A histidine, set on a loop beside a hydrophobic pocket, is the landmark of this site on the hemoglobin-like flavoprotein of Sinimarinibacterium flocculans. The binder is a 76-residue minibinder. All structures and effects on binding here are computed, not measured.

Target sequence: MNAEQIRLVRETWKLILPMRAAVAELFYSKLFELEPRLRPLFKSDLERQGEKLIAMLDAAVRGLDHPHVLGPALKDLGQRHVRYGASENDYGTVAVSLLWTLEQSLGAAFTVDARRAWTEAYATIVAMMHSR

Starting binder: SEEEEEEKFLEELEKESKETAKSTKDPEDRKEKLEKVKEKAEKKMKSDEFKELVNINFELYELVYDEEFASFFFRQ

Co-folded model of the target and the binder:
Amino acid sequence: MNAEQIRLVRETWKLILPMRAAVAELFYSKLFELEPRLRPLFKSDLERQGEKLIAMLDAAVRGLDHPHVLGPALKDLGQRHVRYGASENDYGTVAVSLLWTLEQSLGAAFTVDARRAWTEAYATIVAMMHSR
Amino acid sequence: SEEEEEEKFLEELEKESKETAKSTKDPEDRKEKLEKVKEKAEKKMKSDEFKELVNINFELYELVYDEEFASFFFRQ
Repeated sequence: MNAEQIRLVRETWKLILPMRAAVAELFYSKLFELEPRLRPLFKSDLERQGEKLIAMLDAAVRGLDHPHVLGPALKDLGQRHVRYGASENDYGTVAVSLLWTLEQSLGAAFTVDARRAWTEAYATIVAMMHSR
Repeated sequence: SEEEEEEKFLEELEKESKETAKSTKDPEDRKEKLEKVKEKAEKKMKSDEFKELVNINFELYELVYDEEFASFFFRQ
């Protein structure tokens, strides 16, 4: 990712934060539509899961240009769940749900460049989760 | 250089944060212990940028070892 893409991700993320609860709910609704087999993974209620998801994304977005900070933690997260979530298909499903949710939530602010930047951000995060 | 010293401090902080989070099972106890580590690190910080990196580190480790957090790829 380049600096302009990181700036664009952060600028659009600031627009999401005030409506984060609705955004998280929309994300899970789409995710389970695309892949119903993921629903049993959520032992607590979706509101609590959404709060944790938003907190993780917030930290990841803020740290996109600091791989020495994100990398170790995301690697540990990936290793905890790599057995189940190692499939490229699962990451693709998450990406589709995330990008769709951002498009619905941001409307005109979700430009072609913003979509590209978020696609690269997600790919960067996934790469850190798979790093050795 | 000053940048190299900050990087080394962040690396040491990450190791302490990871060990604290990994060794503490109770979520409220884990949060309290991580906050103490963060407070010690904040006393040594001189720049707002460095403080932000420390915050990011602690927010991550509050979640990475949270067994109630279903990552998108975890199956029960």

The binder's third helix lies across target Ala59, Val69, Leu70 and Ala73, and its first helix reaches target Pro72 and Asp76. Its phenylalanine-rich tail passes the target's landmark His81 and enters the pocket.

The first mutant is Tyr61Gln/Val64Ile, in the third helix. Both original residues rest on target Ala73, and Val64 also meets target Asp76, Leu77 and Arg80. As modeled, the pair appears to impair binding severely. No reliable pose emerges, so contacts cannot say which mutation is responsible. The starting design remains the running best.

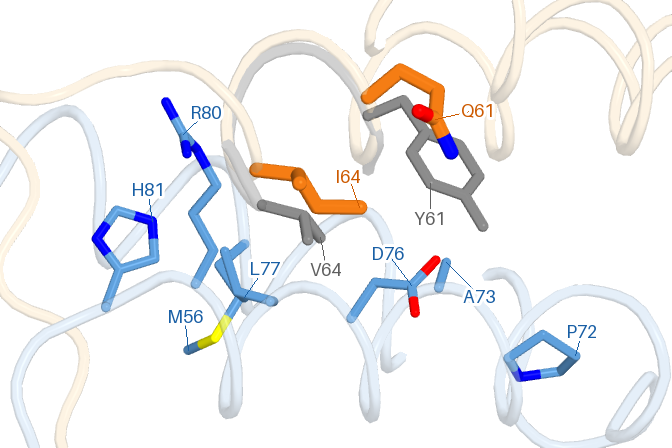
Tyr61Gln/Val64Ile near target Ala73, Asp76 and Leu77, with old side chains gray, new ones orange and target residues blue. In every panel, a dashed line is a polar contact in that particular model; the description keeps to bonds found in a majority of the models.

Glu14Asp shortens a first-helix side chain that touches target Pro72 and lies near the like charge of target Asp76. This variant is a keeper, predicted to bind better. Asp14 holds the proline without crowding the target's carboxylate, and binder Leu10 gains target Val69. Reduced repulsion is the likely benefit.

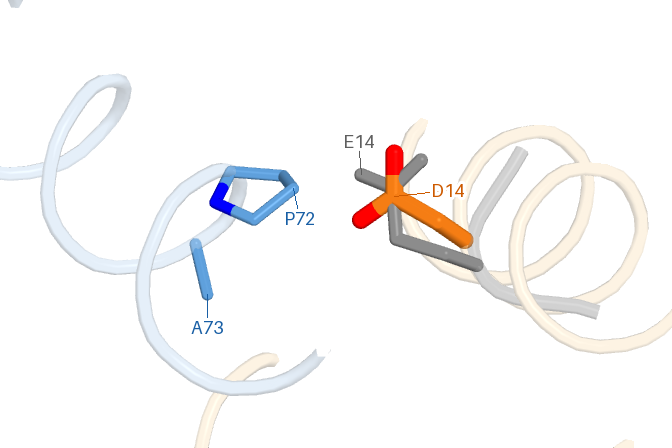
Glu14Asp beside target Pro72 and Ala73.

Asp14Val/Ile56Thr changes that same neighbor of target Pro72, along with a third-helix isoleucine lying against target Ala59, Arg62 and Val69. Were the binder to take on both, the expected result would be a large loss of binding. Val14 touches target Val69 and Pro72, while Thr56 leaves Val69, reaches target Leu70 and hydrogen-bonds to Arg62. A polar group may suit this greasy patch poorly, though neither mutation is isolated.

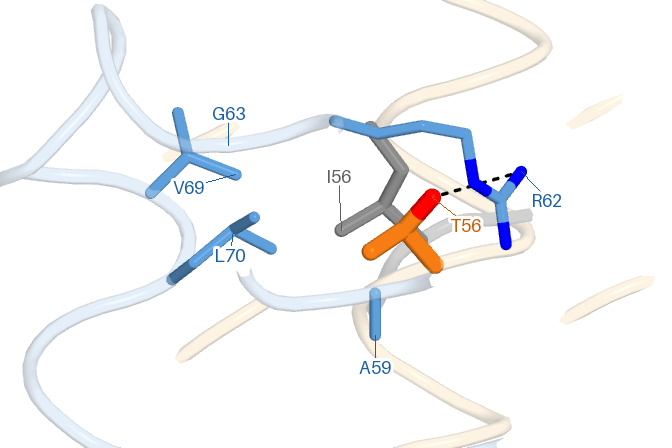
Ile56Thr among target Ala59, Arg62, Val69 and Leu70.

Asp14Asn/Tyr65Arg neutralizes the aspartate on target Pro72 and replaces a third-helix tyrosine that grazes target Asp76 and Arg80. When the pair enters the running best, predicted binding is weakened. Neither new residue keeps a steady contact, and binder Lys18 stops packing against Asp76. Target Arg80 may discourage another positive charge nearby.

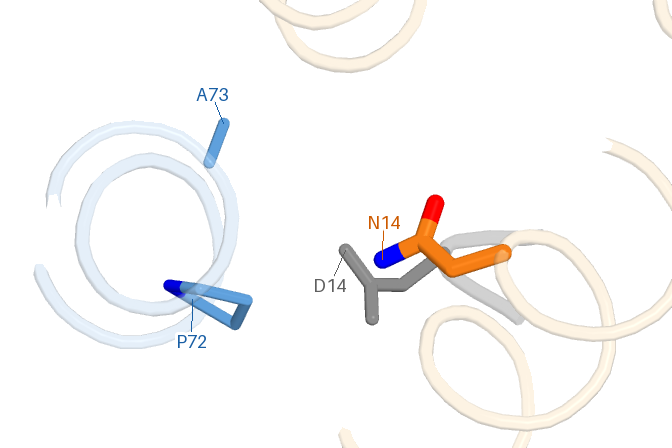
Asp14Asn near target Pro72 and Ala73.

Asp14Ile puts a branched hydrocarbon in place of the acid on target Pro72. In the model, it appears to leave binding about the same, and Asp14 stays. Ile14 also rests on the proline, and binder Tyr61 gains a hydrogen bond to the backbone of target Ala73. Position 14 apparently has no need of a negative charge.

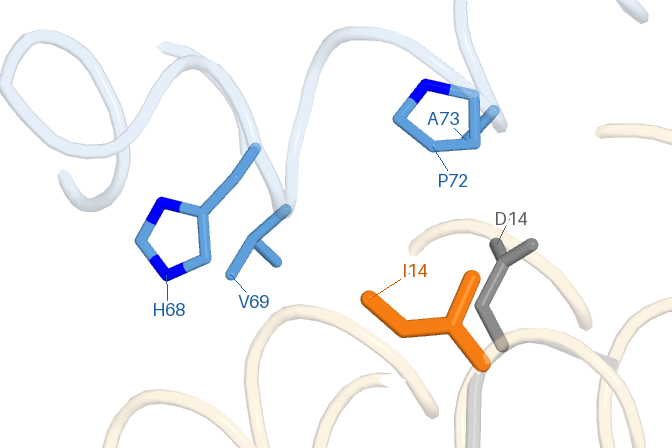
Asp14Ile with target His68, Val69, Pro72 and Ala73.

Lys18Arg/Ala70Val alters a first-helix lysine salt-bridged to target Asp76 and a tail alanine that touches target Phe42 and makes a backbone hydrogen bond to target Gln49. The variant is computed to bind better, and both mutations are carried forward. The salt bridge and hydrogen bond survive, while Val70 adds packing against target Leu41 and Gln49. Fuller packing is a plausible cause, but the arginine may contribute.

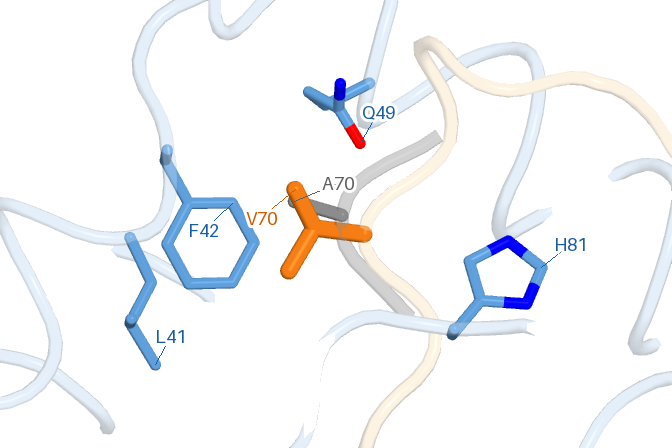
Ala70Val beside target Leu41, Phe42, Gln49 and His81.

Leu60Ala/Tyr61Met changes the middle of the third helix, where the leucine covers target Ala59, Leu70 and Ala73 and the tyrosine shares Ala73. Were the binder to adopt them, predicted binding would fall steeply. The complex has no dependable pose. Removing bulk from adjacent positions may undermine the helix's seat on the target.

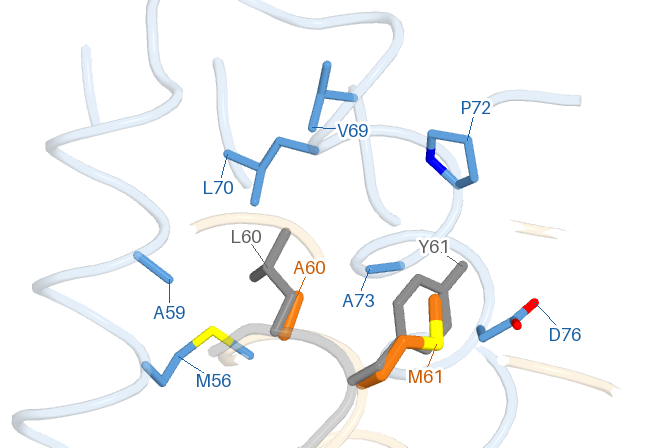
Leu60Ala/Tyr61Met facing target Ala59, Leu70 and Ala73.

Asp14Leu/Arg18Lys revisits the first helix's contacts with target Pro72 and Asp76. With these in the running best, modeled binding is weakened. Lys18 keeps the salt bridge, but Leu14 only brushes the target, and binder Tyr65 loses its hydrogen bond to Asp76. A poorer fit on the proline or the loss of arginine could be responsible.

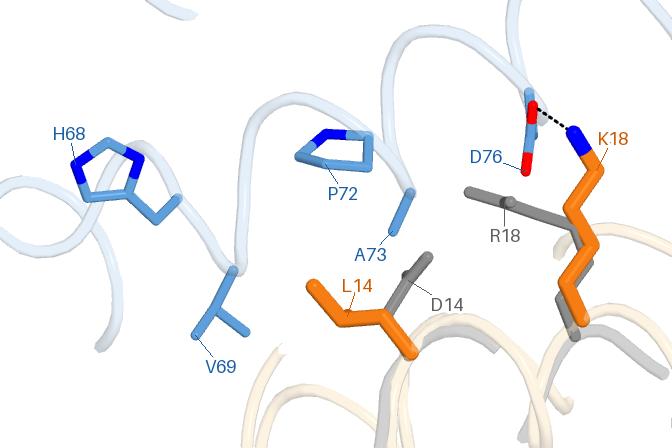
Asp14Leu/Arg18Lys near target Val69, Pro72 and Asp76.

Leu60Tyr/Gln76His enlarges the leucine over target Ala59, Leu70 and Ala73, and replaces the binder's terminal glutamine, which makes backbone hydrogen bonds to target Arg83, Tyr91 and His130. The modeled combination appears to impair binding greatly. Tyr60 keeps the leucine's partners and hydrogen-bonds to the target backbone, while His76 merely rests on Tyr91. Crowding under the helix or a loosened tail might explain the loss.

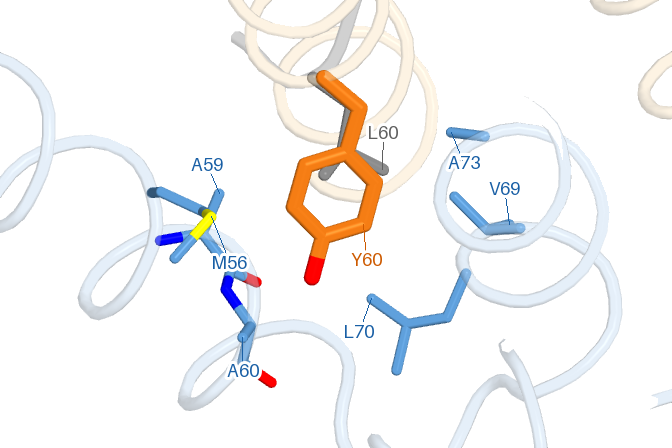
Leu60Tyr among target Ala59, Ala60, Leu70 and Ala73.

Tyr61Gln, now alone, removes the ring that lies on target Ala73. This variant is one to drop, predicted to bind far worse. Gln61 hardly reaches the alanine, and hydrogen bonds disappear elsewhere, including that from binder Tyr65 to target Asp76. The ring probably steadies the helix in a way a flexible amide cannot, and its loss could suffice to explain the first mutant.

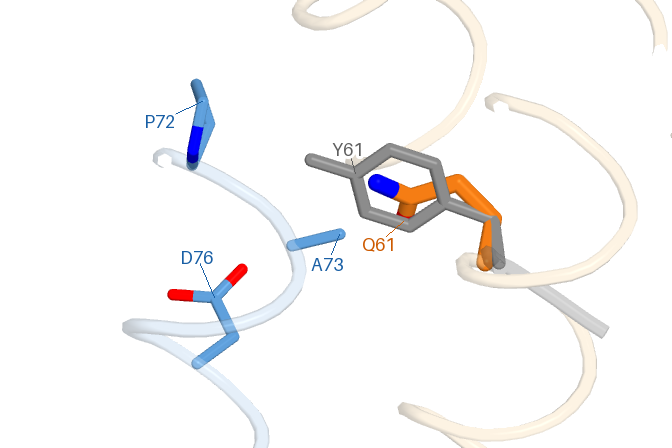
Tyr61Gln beside target Pro72, Ala73 and Asp76.

Tyr65Ile/Arg75His replaces a tyrosine that now hydrogen-bonds to target Asp76 and leans on target Arg80, plus a tail arginine bonded to the target backbone at Gly78 and His81. Taking on both would bring a large predicted loss of binding. Ile65 has no lasting contact, and His75 moves to target Val82 and Ala86. Each position gives up hydrogen bonding, so either could be at fault.

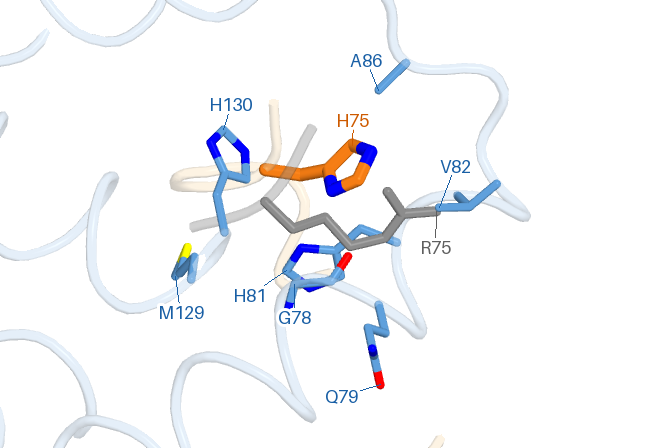
Arg75His near target Gly78, His81, Val82 and Ala86.

Arg18Ile/Glu59Asp changes the salt-bridge partners of target Asp76 and Arg62, respectively; the third-helix glutamate also sits near target Asp58. When both are introduced, computed binding is much weaker. Asp59 keeps its bridge and escapes the like charge, but Ile18 only skims Asp76, and binder Asp14 leaves target Pro72. Losing the charge pair at position 18 seems the likelier cause.

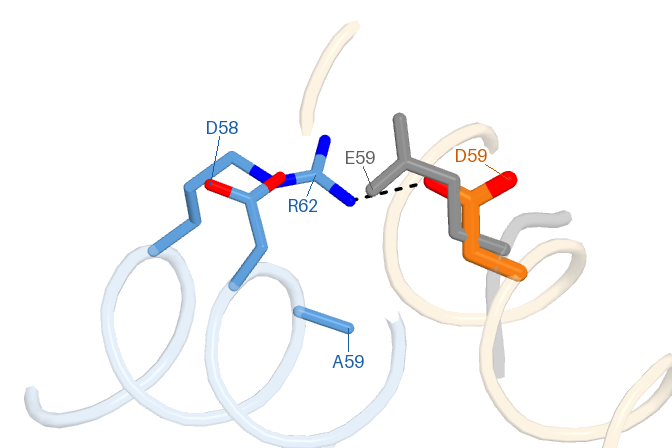
Glu59Asp beside target Asp58, Ala59 and Arg62.

Asn57Leu makes a third-helix residue hydrophobic where it just grazes target Val69. The change appears to impair binding in the model. Leu57 gains no firmer contact, the pose shifts, and binder Val70 loses target Phe42 and Gln49. The local contacts do not explain this distant effect.

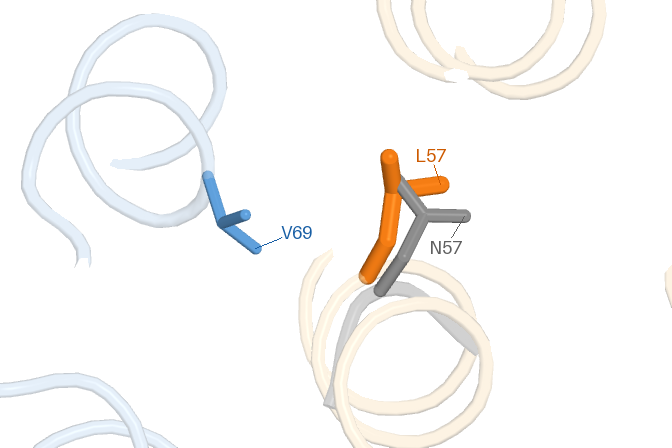
Asn57Leu next to target Val69.

Glu49Asn/Asp66Tyr removes a third-helix acid in faint contact with target His66 and another, at the start of the tail, salt-bridged to target Lys52. This variant is dropped, with far worse predicted binding. Asn49 has no stable partner, while Tyr66 lies against Lys52 and hydrogen-bonds to target Arg48. The binder shifts and its Arg18 loses the bridge to target Asp76, suggesting that the charge pair with Lys52 helps set the pose.

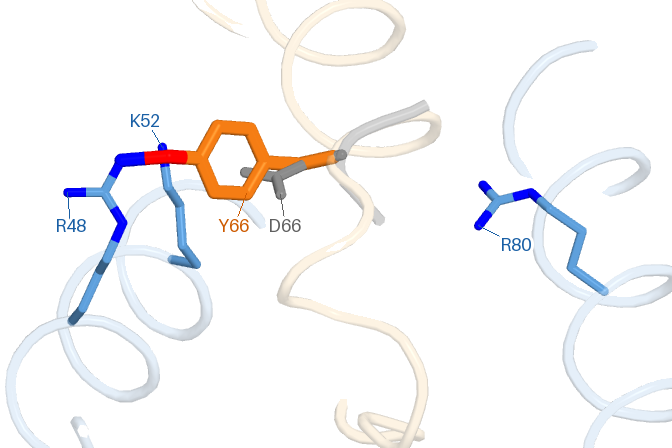
Asp66Tyr with target Arg48, Lys52 and Arg80.

Asp66Leu changes only the partner of target Lys52, to an uncharged residue of similar shape. Were the binder to carry it, a loss of binding would be expected. Leu66 still touches the lysine but cannot pair with its charge. The pose again moves and binder Phe69 leaves target Leu53, which supports a positioning role for the salt bridge.

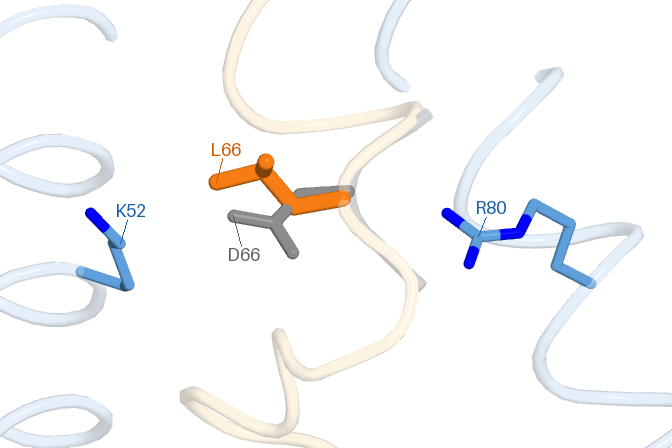
Asp66Leu near target Lys52 and Arg80.

Asp14Val/Ala41Gly changes the residue on target Pro72 and a second-helix alanine with no steady target contact. When the pair is introduced into the running best, predicted binding is improved, and both are kept. Val14 stays on the proline, and Gly41 remains off the interface. Binder Leu60 gains target Val69 as binder Ile56 loses it, and binder Tyr61 hydrogen-bonds to the backbone of target Ala73. Valine may suit the proline, but the similar isoleucine made no clear difference, so an indirect effect of glycine is also possible.

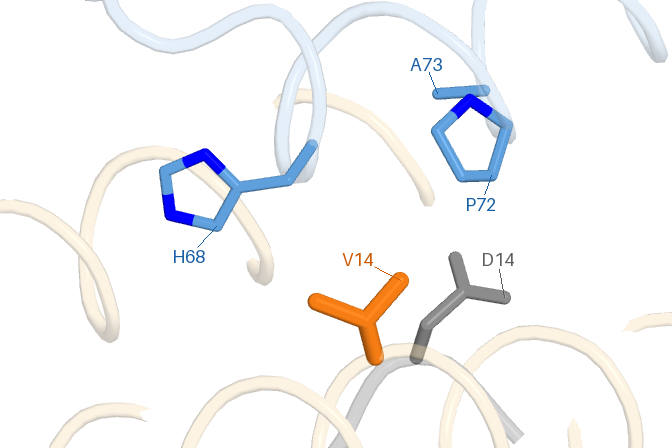
Asp14Val beside target His68, Pro72 and Ala73.

The best design overall carries Glu14Val/Lys18Arg/Ala41Gly/Ala70Val relative to the start and is predicted to bind far better.

Final binder: SEEEEEEKFLEELVKESRETAKSTKDPEDRKEKLEKVKEKGEKKMKSDEFKELVNINFELYELVYDEEFVSFFFRQ

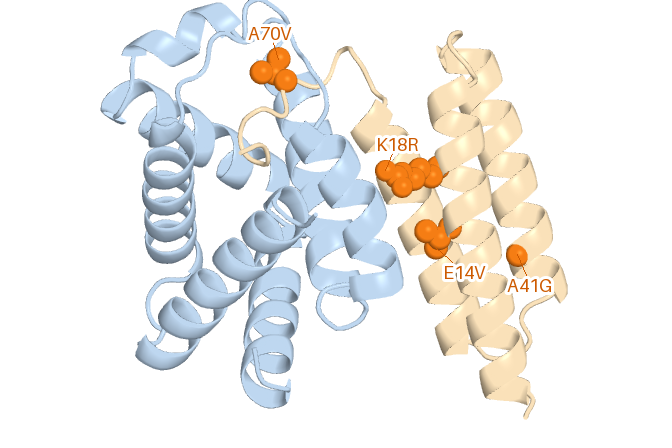
The whole final complex, with the target pale blue, the binder pale orange and side chains that differ from the start as orange spheres.

The predictions favor a hydrophobic helical face built from binder Ile56, Leu60, Tyr61, Leu63 and Val64. The evidence is clearest for the ring of Tyr61 on target Ala73. Mutants that shrink or enlarge Leu60 fare badly, though each carries a second mutation. Threonine at 56 is suspect, since its companion Val14 also appears in the best design. In the tail, the favored design places Val70 against target Leu41 and Phe42, and fills the pocket with binder Phe72, Phe73 and Phe74, which remain untested by mutation.

Around that core, the models prefer matched polar partners: binder Asp66 for target Lys52, binder Arg18 and Tyr65 for target Asp76, and binder acids at 52 and 59 facing target Arg62. Binder position 14 accepts aspartate, isoleucine or valine against target Pro72. The predictions argue against glutamate there, against leucine in place of binder Asn57, and against trading the binder's salt bridges for hydrophobic contact.